The starting design is a 79-residue minibinder with three helices, modelled against a DUF7668 domain-containing protein from Bacteroidales. All structures and outcomes described here are computed predictions, not measurements, and real binding may differ.

Target sequence: MASIEEYKKRIQEFIYCLVRKDYQAVNNLMLANSVPIQDIRRVIEEYGCTIIPLPVKAFDLALSYQISDKQVDIYIPLWSEEEGQSDLTLSLSCFKNENKIKINDLEVL

Starting design: MKGKKGREERIRERREERKKERKERVKKLLERLKTASEEVRELFYQLYREALEKLPNLDESLVEIVIRIALGKRGKANQ

Predicted starting complex, target first:
Amino acid sequence: MASIEEYKKRIQEFIYCLVRKDYQAVNNLMLANSVPIQDIRRVIEEYGCTIIPLPVKAFDLALSYQISDKQVDIYIPLWSEEEGQSDLTLSLSCFKNENKIKINDLEVL
Amino acid sequence: MKGKKGREERIRERREERKKERKERVKKLLERLKTASEEVRELFYQLYREALEKLPNLDESLVEIVIRIALGKRGKANQ
Repeated sequence: MASIEEYKKRIQEFIYCLVRKDYQAVNNLMLANSVPIQDIRRVIEEYGCTIIPLPVKAFDLALSYQISDKQVDIYIPLWSEEEGQSDLTLSLSCFKNENKIKINDLEVL
Repeated sequence: MKGKKGREERIRERREERKKERKERVKKLLERLKTASEEVRELFYQLYREALEKLPNLDESLVEIVIRIALGKRGKANQ
């Protein structure tokens, strides 16, 4: 699987902002071609959980694929107070030389 | 654990609905895999085995993810 060490901090920051419900910060971390932030909010609300910051071990459960020299696609389960690891999975793309992330989807896998 | 009972039912229902939808998507993706090149099919099996080692309890979800990667990589590579 592709290495994600370079991208862990930005993913953790994105989730931390989601946990705090700081949607302006969340949006500022997202590339413009991401799914709209309101879709992300709606999915979490419909799922009905209280998401928490990613524990360190969360990345051990991530799938990562090198799409090109400059792009890695990552699938990582969110975590909640109620369940620990949830099946609500964040699909995102990270790019070299880019600090923002592209959110592709948030869905139950 | 307030509202846990009703929340758990809603979560369960959404999971079942998405599972049905995924089965339909996977069915279509498997048909595309059948008509793909041998190279694409070999890539699918390689990636699927690797993913299954990490997440052994996600069967059809892994299939969908890996098929899309395998089909997408070969589509781009043929450019």

The binder holds the target in two ways. Helix 1 presents a row of arginines: R7 forms a salt bridge with the target's E82, R15 pairs with its E83 and D87, and R14 hydrogen bonds to its backbone at E46 and Y47. Further along, R18 and R22 rest on the target's V108 and L109.

The other contacts are mostly hydrophobic. The binder's L55, L62 and I65 gather around the target's L63, while its L47 and I69 lie against the target's Y65. Two binder lysines, K54 and K73, add hydrogen bonds to the target's backbone.

For the first variant, E to L at position 50, the predicted strength of binding shrinks. E50, on the binder's helix 2, only grazes the target's M1, yet with leucine there the binder can no longer be placed with confidence. So faint a contact does not explain the loss, though the site may prefer a polar side chain.

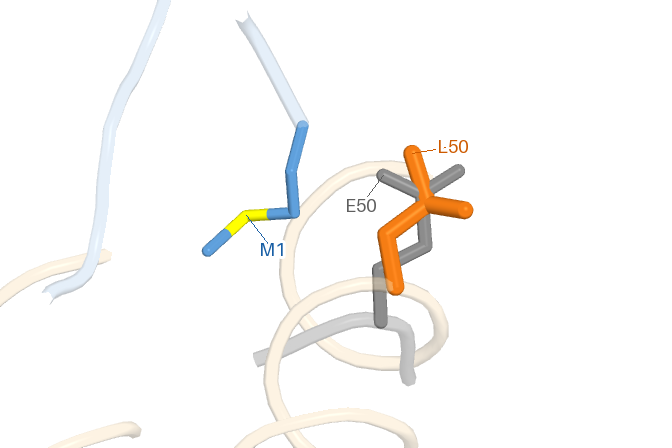
E to L at position 50 beside the target's M1, with the old side chain in gray, the new one in orange and the target in blue. Here and below, any dashes link polar atoms that lie close in one sampled model; a bond that most other predictions lack is treated as absent in the text.

Substituting K to Q at position 73 is predicted to be a neutral change. The lysine, on helix 3, hydrogen bonds to the backbone of the target's Q66, while the shorter glutamine finds no lasting partner. That bond seems to be worth little, as is common where water can take a side chain's place. Neutral substitutions, like harmful ones, are not carried forward.

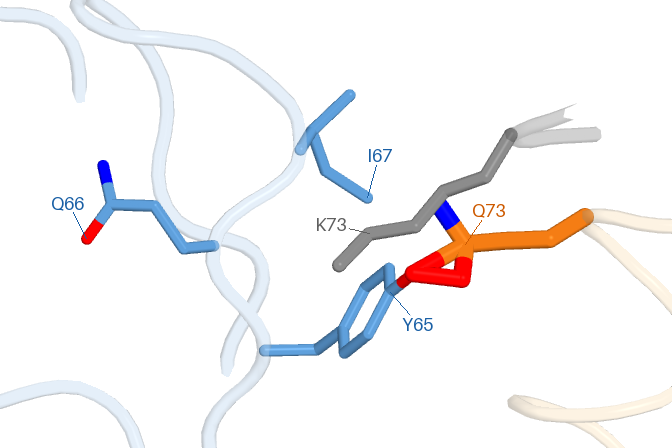
K to Q at position 73, with the target's Y65, Q66 and I67.

With R to H at position 22, the variant and the best design so far are expected to bind about equally. Histidine leans on the target's L109, as arginine does. Elsewhere on helix 1, I11 and R15 gain contacts with the target's G48 and Y47, while R7 loses its salt bridge and R14 its hydrogen bond to the target's Y47. These shifts may cancel out.

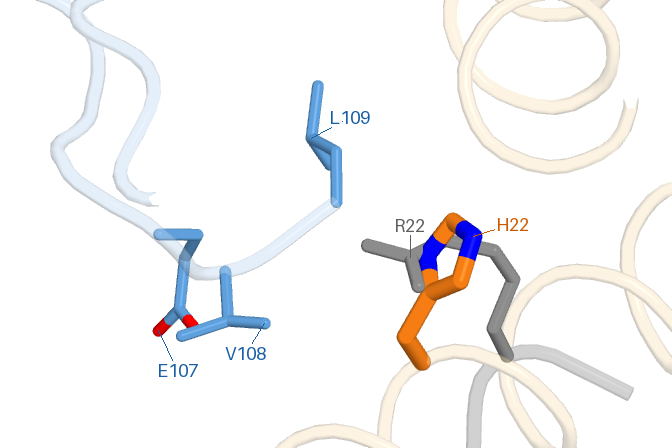
R to H at position 22, with the target's E107, V108 and L109.

Given R to S at position 7 together with I to N at position 65, binding is expected to diminish. R7 ties helix 1 to the target's G48 and E82, and I65, on helix 3, nestles among the target's L63, Y75 and L109. The variant has no reliable placement. Serine gives up a charge pair and asparagine brings a polar amide into a greasy patch, so either could be responsible.

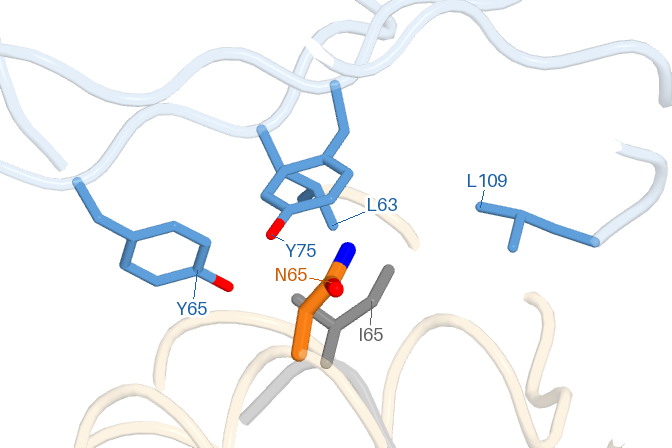
I to N at position 65, laid onto the earlier design's pose, with the target's L63, Y65, Y75 and L109.

Carrying R to K at position 18, the modelled complex appears as stable as that of the best design so far. Lysine keeps the positive charge on helix 1 but lets go of the target's V108. The binder's A51 meanwhile meets the target's L63, and its R14 loses the hydrogen bond to the target's Y47. Contact with V108 seems dispensable in this design.

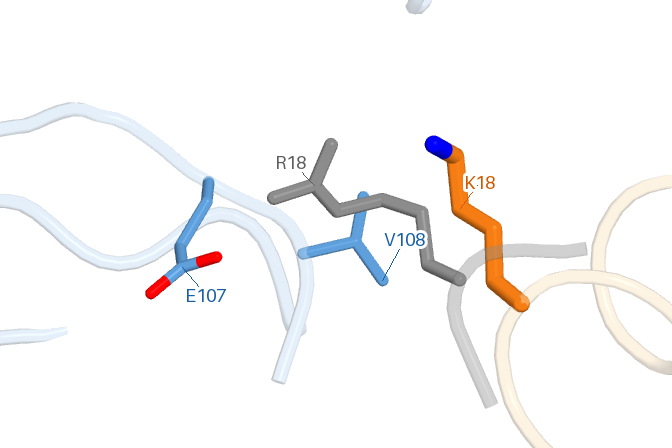
R to K at position 18, with the target's E107 and V108.

In this binder, R to N at position 18 leaves predicted binding about the same. The short, uncharged asparagine just brushes the target's V108, and the binder's R22 picks up a salt bridge with the target's E107. The binder's A51 and R14 change as they do in the lysine variant. Neither length nor charge looks essential at position 18 in this setting.

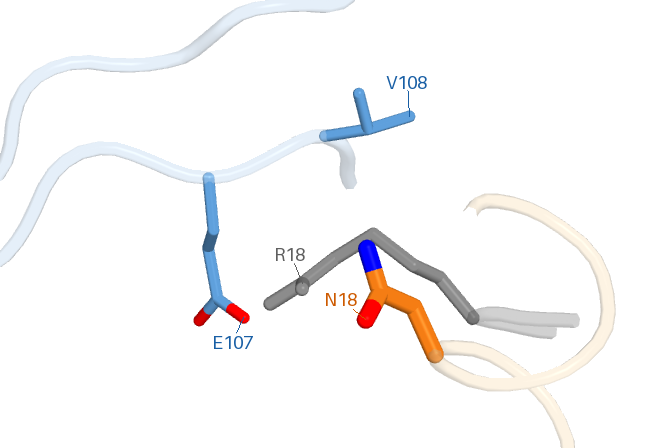
R to N at position 18, with the target's E107 and V108.

For the variant with R to A at position 7 and I to S at position 69, computed binding weakens. Alanine cannot pair with the target's E82, and serine offers little to replace the helix 3 isoleucine lying against the target's Y65. No dependable pose emerges. Uncovering an aromatic ring is a plausible cost, but this variant alone cannot separate the two substitutions.

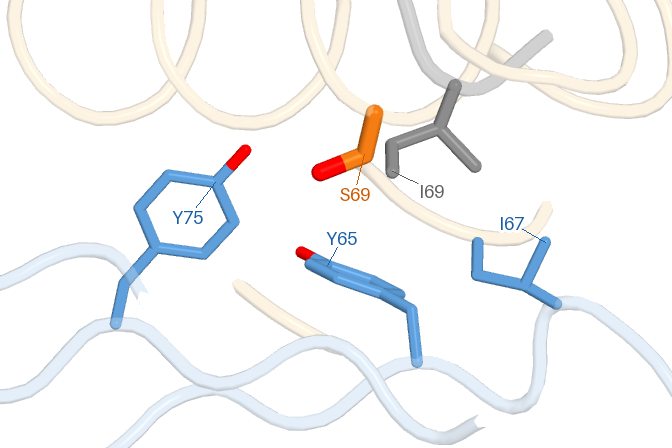
I to S at position 69, with the target's Y65, I67 and Y75.

Combining R to G at position 18 with K to N at position 54 is predicted to make a worse binder. In the starting design, R18 touches the target's V108, while K54 reaches from helix 2 to the target's M1, D60 and A62 backbone. The variant's position on the target is uncertain. Glycine may loosen helix 1, asparagine may be too short to stand in for lysine, or both may matter.

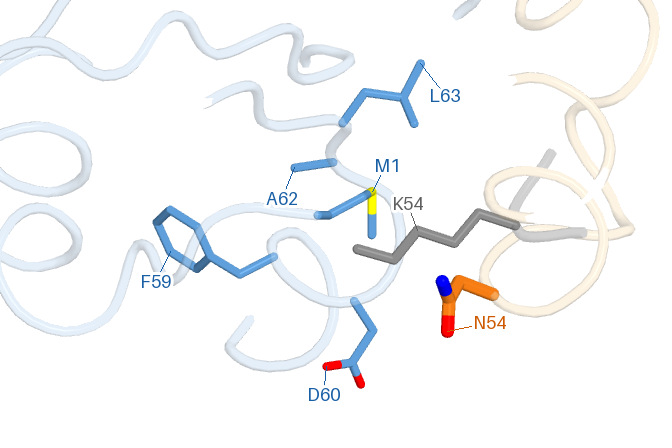
K to N at position 54, with the target's M1, D60, A62 and their neighbours.

Set against the best design so far, a variant with R to L at position 22 and L to I at position 43 is expected to bind more weakly. R22 rests on the target's L109, whereas L43, on helix 2, has no consistent partner. After the substitutions the binder cannot be docked convincingly. The lost positive charge could be to blame, as could a β-branched side chain that suits a helix less well.

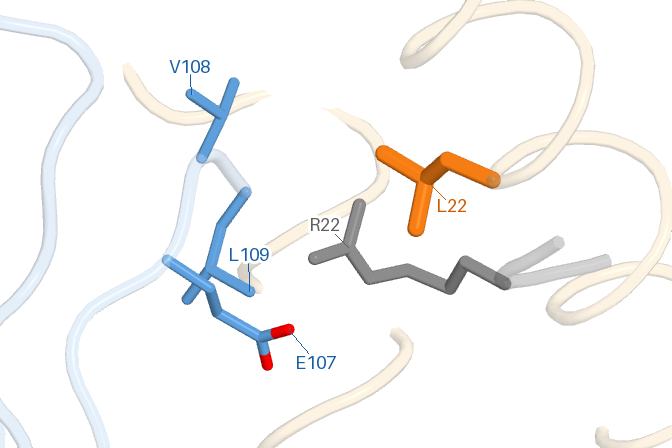
R to L at position 22, with the target's E107, V108 and L109.

Given R to N at position 18 and I to L at position 65, the prediction is for diminished binding. The original residues touch the target's V108 and its L63, Y75 and L109 patch, respectively, and the variant has no trustworthy pose. Because the same substitution at position 18 is neutral alone, suspicion falls on position 65 or on the pairing. Leucine is hydrophobic too but branches differently, which suggests that this patch is sensitive to shape.

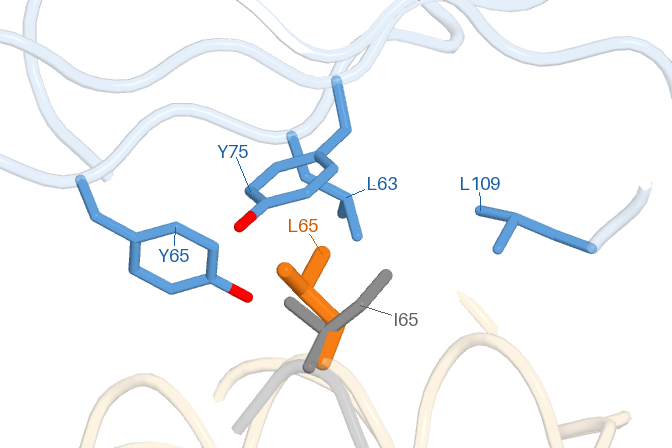
I to L at position 65, laid onto the earlier design's pose, with the target's L63, Y65, Y75 and L109.

Carrying R to E at position 22, the modelled complex appears less stable. Arginine lies against the target's L109, and with glutamate the binder has no clear placement. The reversed charge may be repelled by target acids such as E107. That would fit the tolerance of histidine, which brings no negative charge.

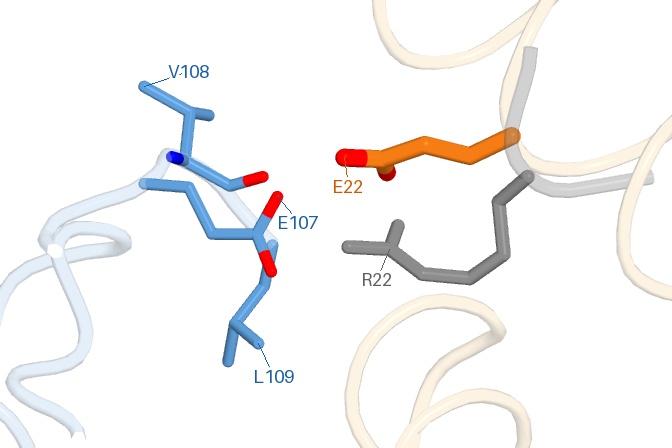
R to E at position 22, with the target's E107, V108 and L109.

On its own, R to A at position 7 does not appreciably alter predicted binding. Alanine can make neither arginine's salt bridge with the target's E82 nor its hydrogen bond to the target's G48. The pose is uncertain, however, so contacts cannot explain the tolerance. The result hints that the earlier losses involving position 7 owe more to the accompanying substitutions at positions 65 and 69.

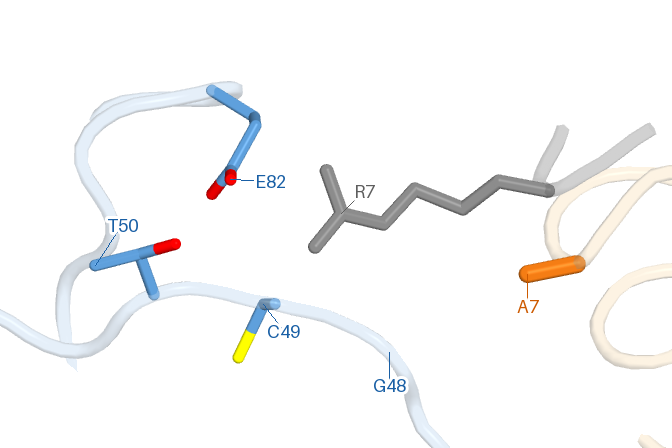
R to A at position 7, laid onto the earlier design's pose, with the target's G48, C49, T50 and E82.

For the variant with L to N at position 55, the predicted strength of binding grows by a large margin. The leucine, in the loop after helix 2, sits against the target's L61 and L63. Asparagine trades that packing for a hydrogen bond to the backbone of the target's D60. On helix 1, I11 now meets the target's C49 and R15 adds packing and a backbone hydrogen bond at the target's E83, while the binder's S61 leaves the target's L109.

An amide can satisfy an exposed backbone group as leucine cannot, and the distant changes suggest that the whole binder settles a little differently. This variant replaces the starting design as the best design so far.

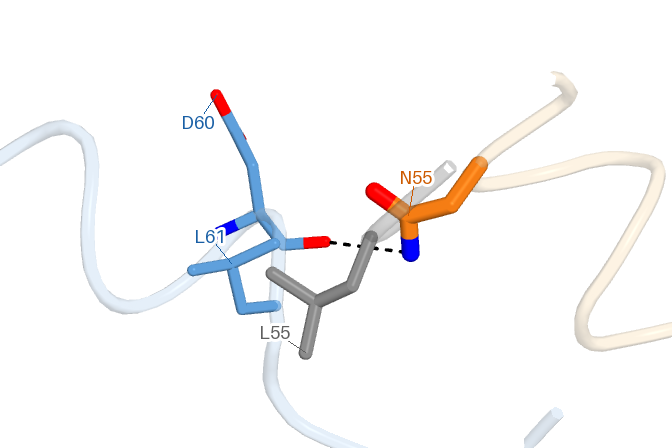
L to N at position 55, with the earlier binder laid onto the variant's pose beside the target's D60 and L61.

Adding L to M at position 62 and V to I at position 66 is predicted to give a better binder. Both sit on helix 3. Methionine keeps leucine's contact with the target's L63 and also reaches its P77, while isoleucine settles against L63, which valine only skims. The binder's L43 loses a contact it had acquired with the target's Y65, and its K54 loses the hydrogen bond to the target's A62. Fuller hydrophobic packing probably outweighs these losses, though neither substitution can be credited alone. Both are carried forward with N55.

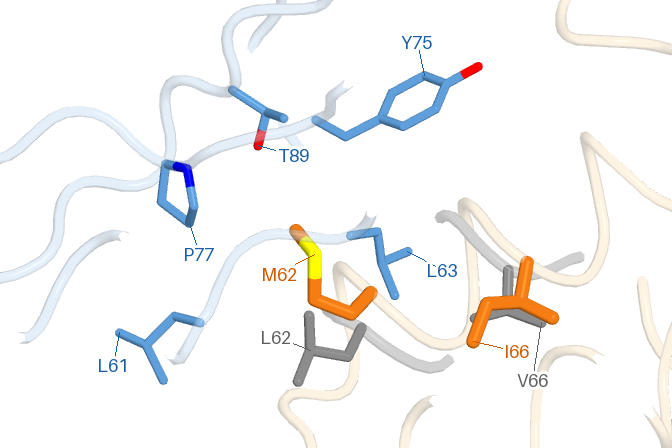
L to M at position 62 and V to I at position 66, with the target's L61, L63, Y75, P77 and T89.

Compared with that design, the variant with L to D at position 47 is expected to bind more tightly. This helix 2 residue lies against the target's Y65 both before and after, so the contacts do not explain the gain. One possibility is that a small polar group suits a partly exposed spot beside the tyrosine. D47 becomes part of the best design so far.

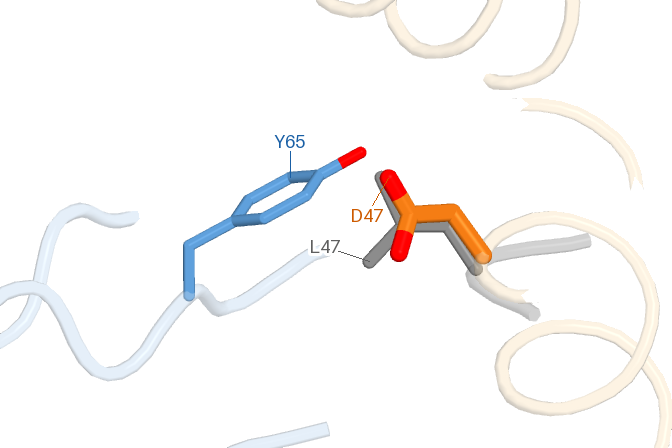
L to D at position 47, with the target's Y65.

Given D to G at position 59, expected binding is essentially unaltered. The aspartate, in the loop before helix 3, makes only glancing contact with the target's Q85, and glycine makes none that lasts. There seems to be little here to lose, and D59 stays.

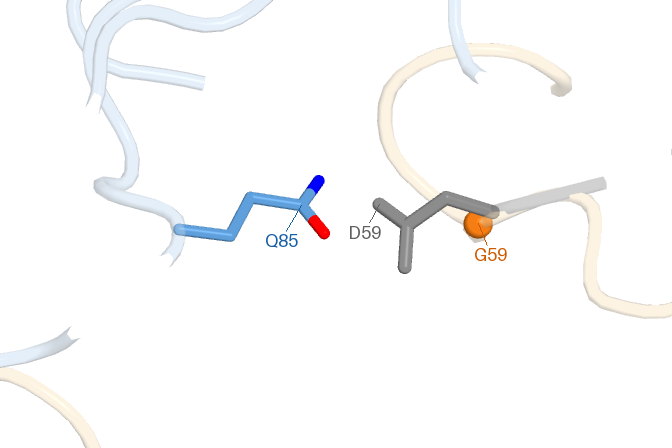
D to G at position 59, with the target's Q85.

Carrying Y to L at position 48, the modelled complex appears about as stable as before. Neither side chain at this helix 2 site engages the target consistently, which probably explains the indifference. The binder's K54 gains contact with the target's D60 to no evident benefit, and Y48 is retained.

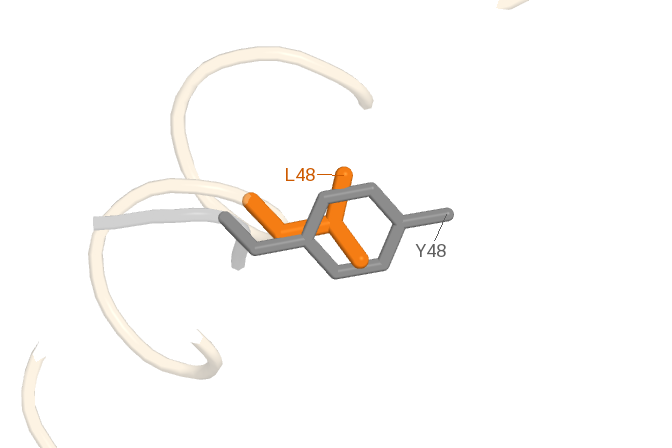
Y to L at position 48, with no target residue near enough to be drawn.

In this binder, L to F at position 58 reduces predicted binding. The loop leucine scarcely reaches the target's L63, whereas phenylalanine lies firmly against it, so added contact does not guarantee improvement. The larger ring may crowd the patch or strain the loop, though the contacts show neither. L58 is kept.

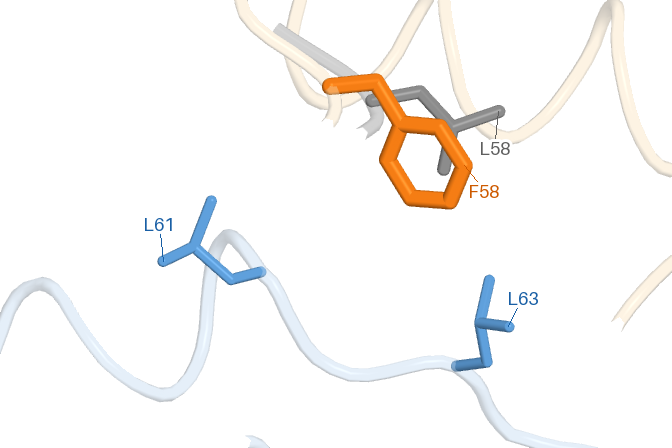
L to F at position 58, with the target's L61 and L63.

For the variant with R to N at position 15, computed binding weakens. By this stage the helix 1 arginine lies along the target's E83, forms a salt bridge with it, and hydrogen bonds to the target's backbone at E83 and Q85. Asparagine manages only hydrogen bonding to E83. The binder's R18 also loses its hold on the target's Y47 and E83, which the binder's R14 takes up. That exchange apparently cannot make up for a long, positive side chain in this acidic loop, so R15 stays.

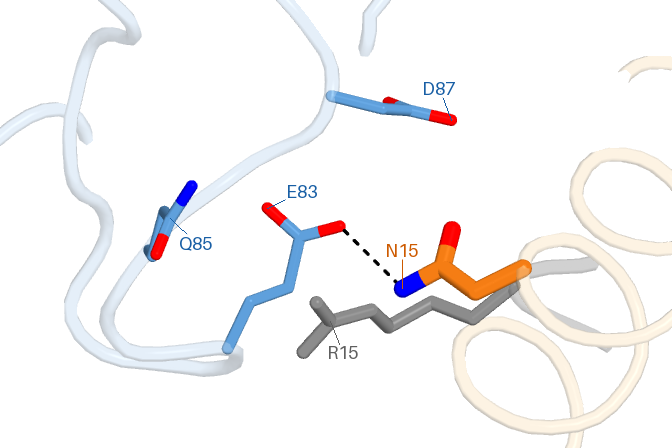
R to N at position 15, with the target's E83, Q85 and D87.

The best design overall carries L to D at position 47, L to N at position 55, L to M at position 62 and V to I at position 66. It is predicted to bind far better than the starting design, and its interface is modelled with confidence.

Final design: MKGKKGREERIRERREERKKERKERVKKLLERLKTASEEVRELFYQDYREALEKNPNLDESMVEIIIRIALGKRGKANQ

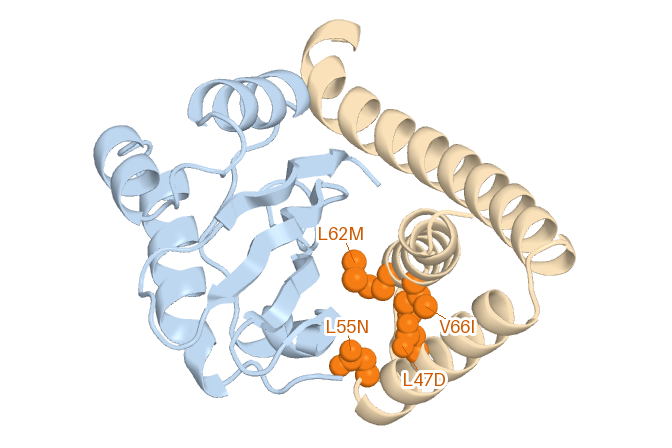
The whole final complex, with the target in pale blue, the binder in pale orange and the side chains that differ from the start as orange spheres.

Against this target, the predictions favor positive charge facing the acidic loop that holds its E82, E83 and D87. In the final binder, R7, R15, R18 and R22 supply that charge, with I11 packing alongside, and R68 on helix 3 pairs with the target's E107. The case for arginine is clearest at position 15. Positions 7, 18 and 22 accept some replacements in the starting design, but glutamate at 22 is disfavored.

The predictions also favor closely fitted hydrophobic side chains over the target's L63, Y65, Y75, P77 and L109: methionine at binder position 62 together with isoleucine at 66, and isoleucines at 65 and 69. Around that patch they prefer polar binder residues, above all asparagine at 55 to meet the target's backbone, along with aspartate at 47 and glutamate at 50. They argue against leucine at those three sites and phenylalanine at 58 and, on the weaker evidence of paired substitutions, against making 65 or 69 polar or changing the branching at 65.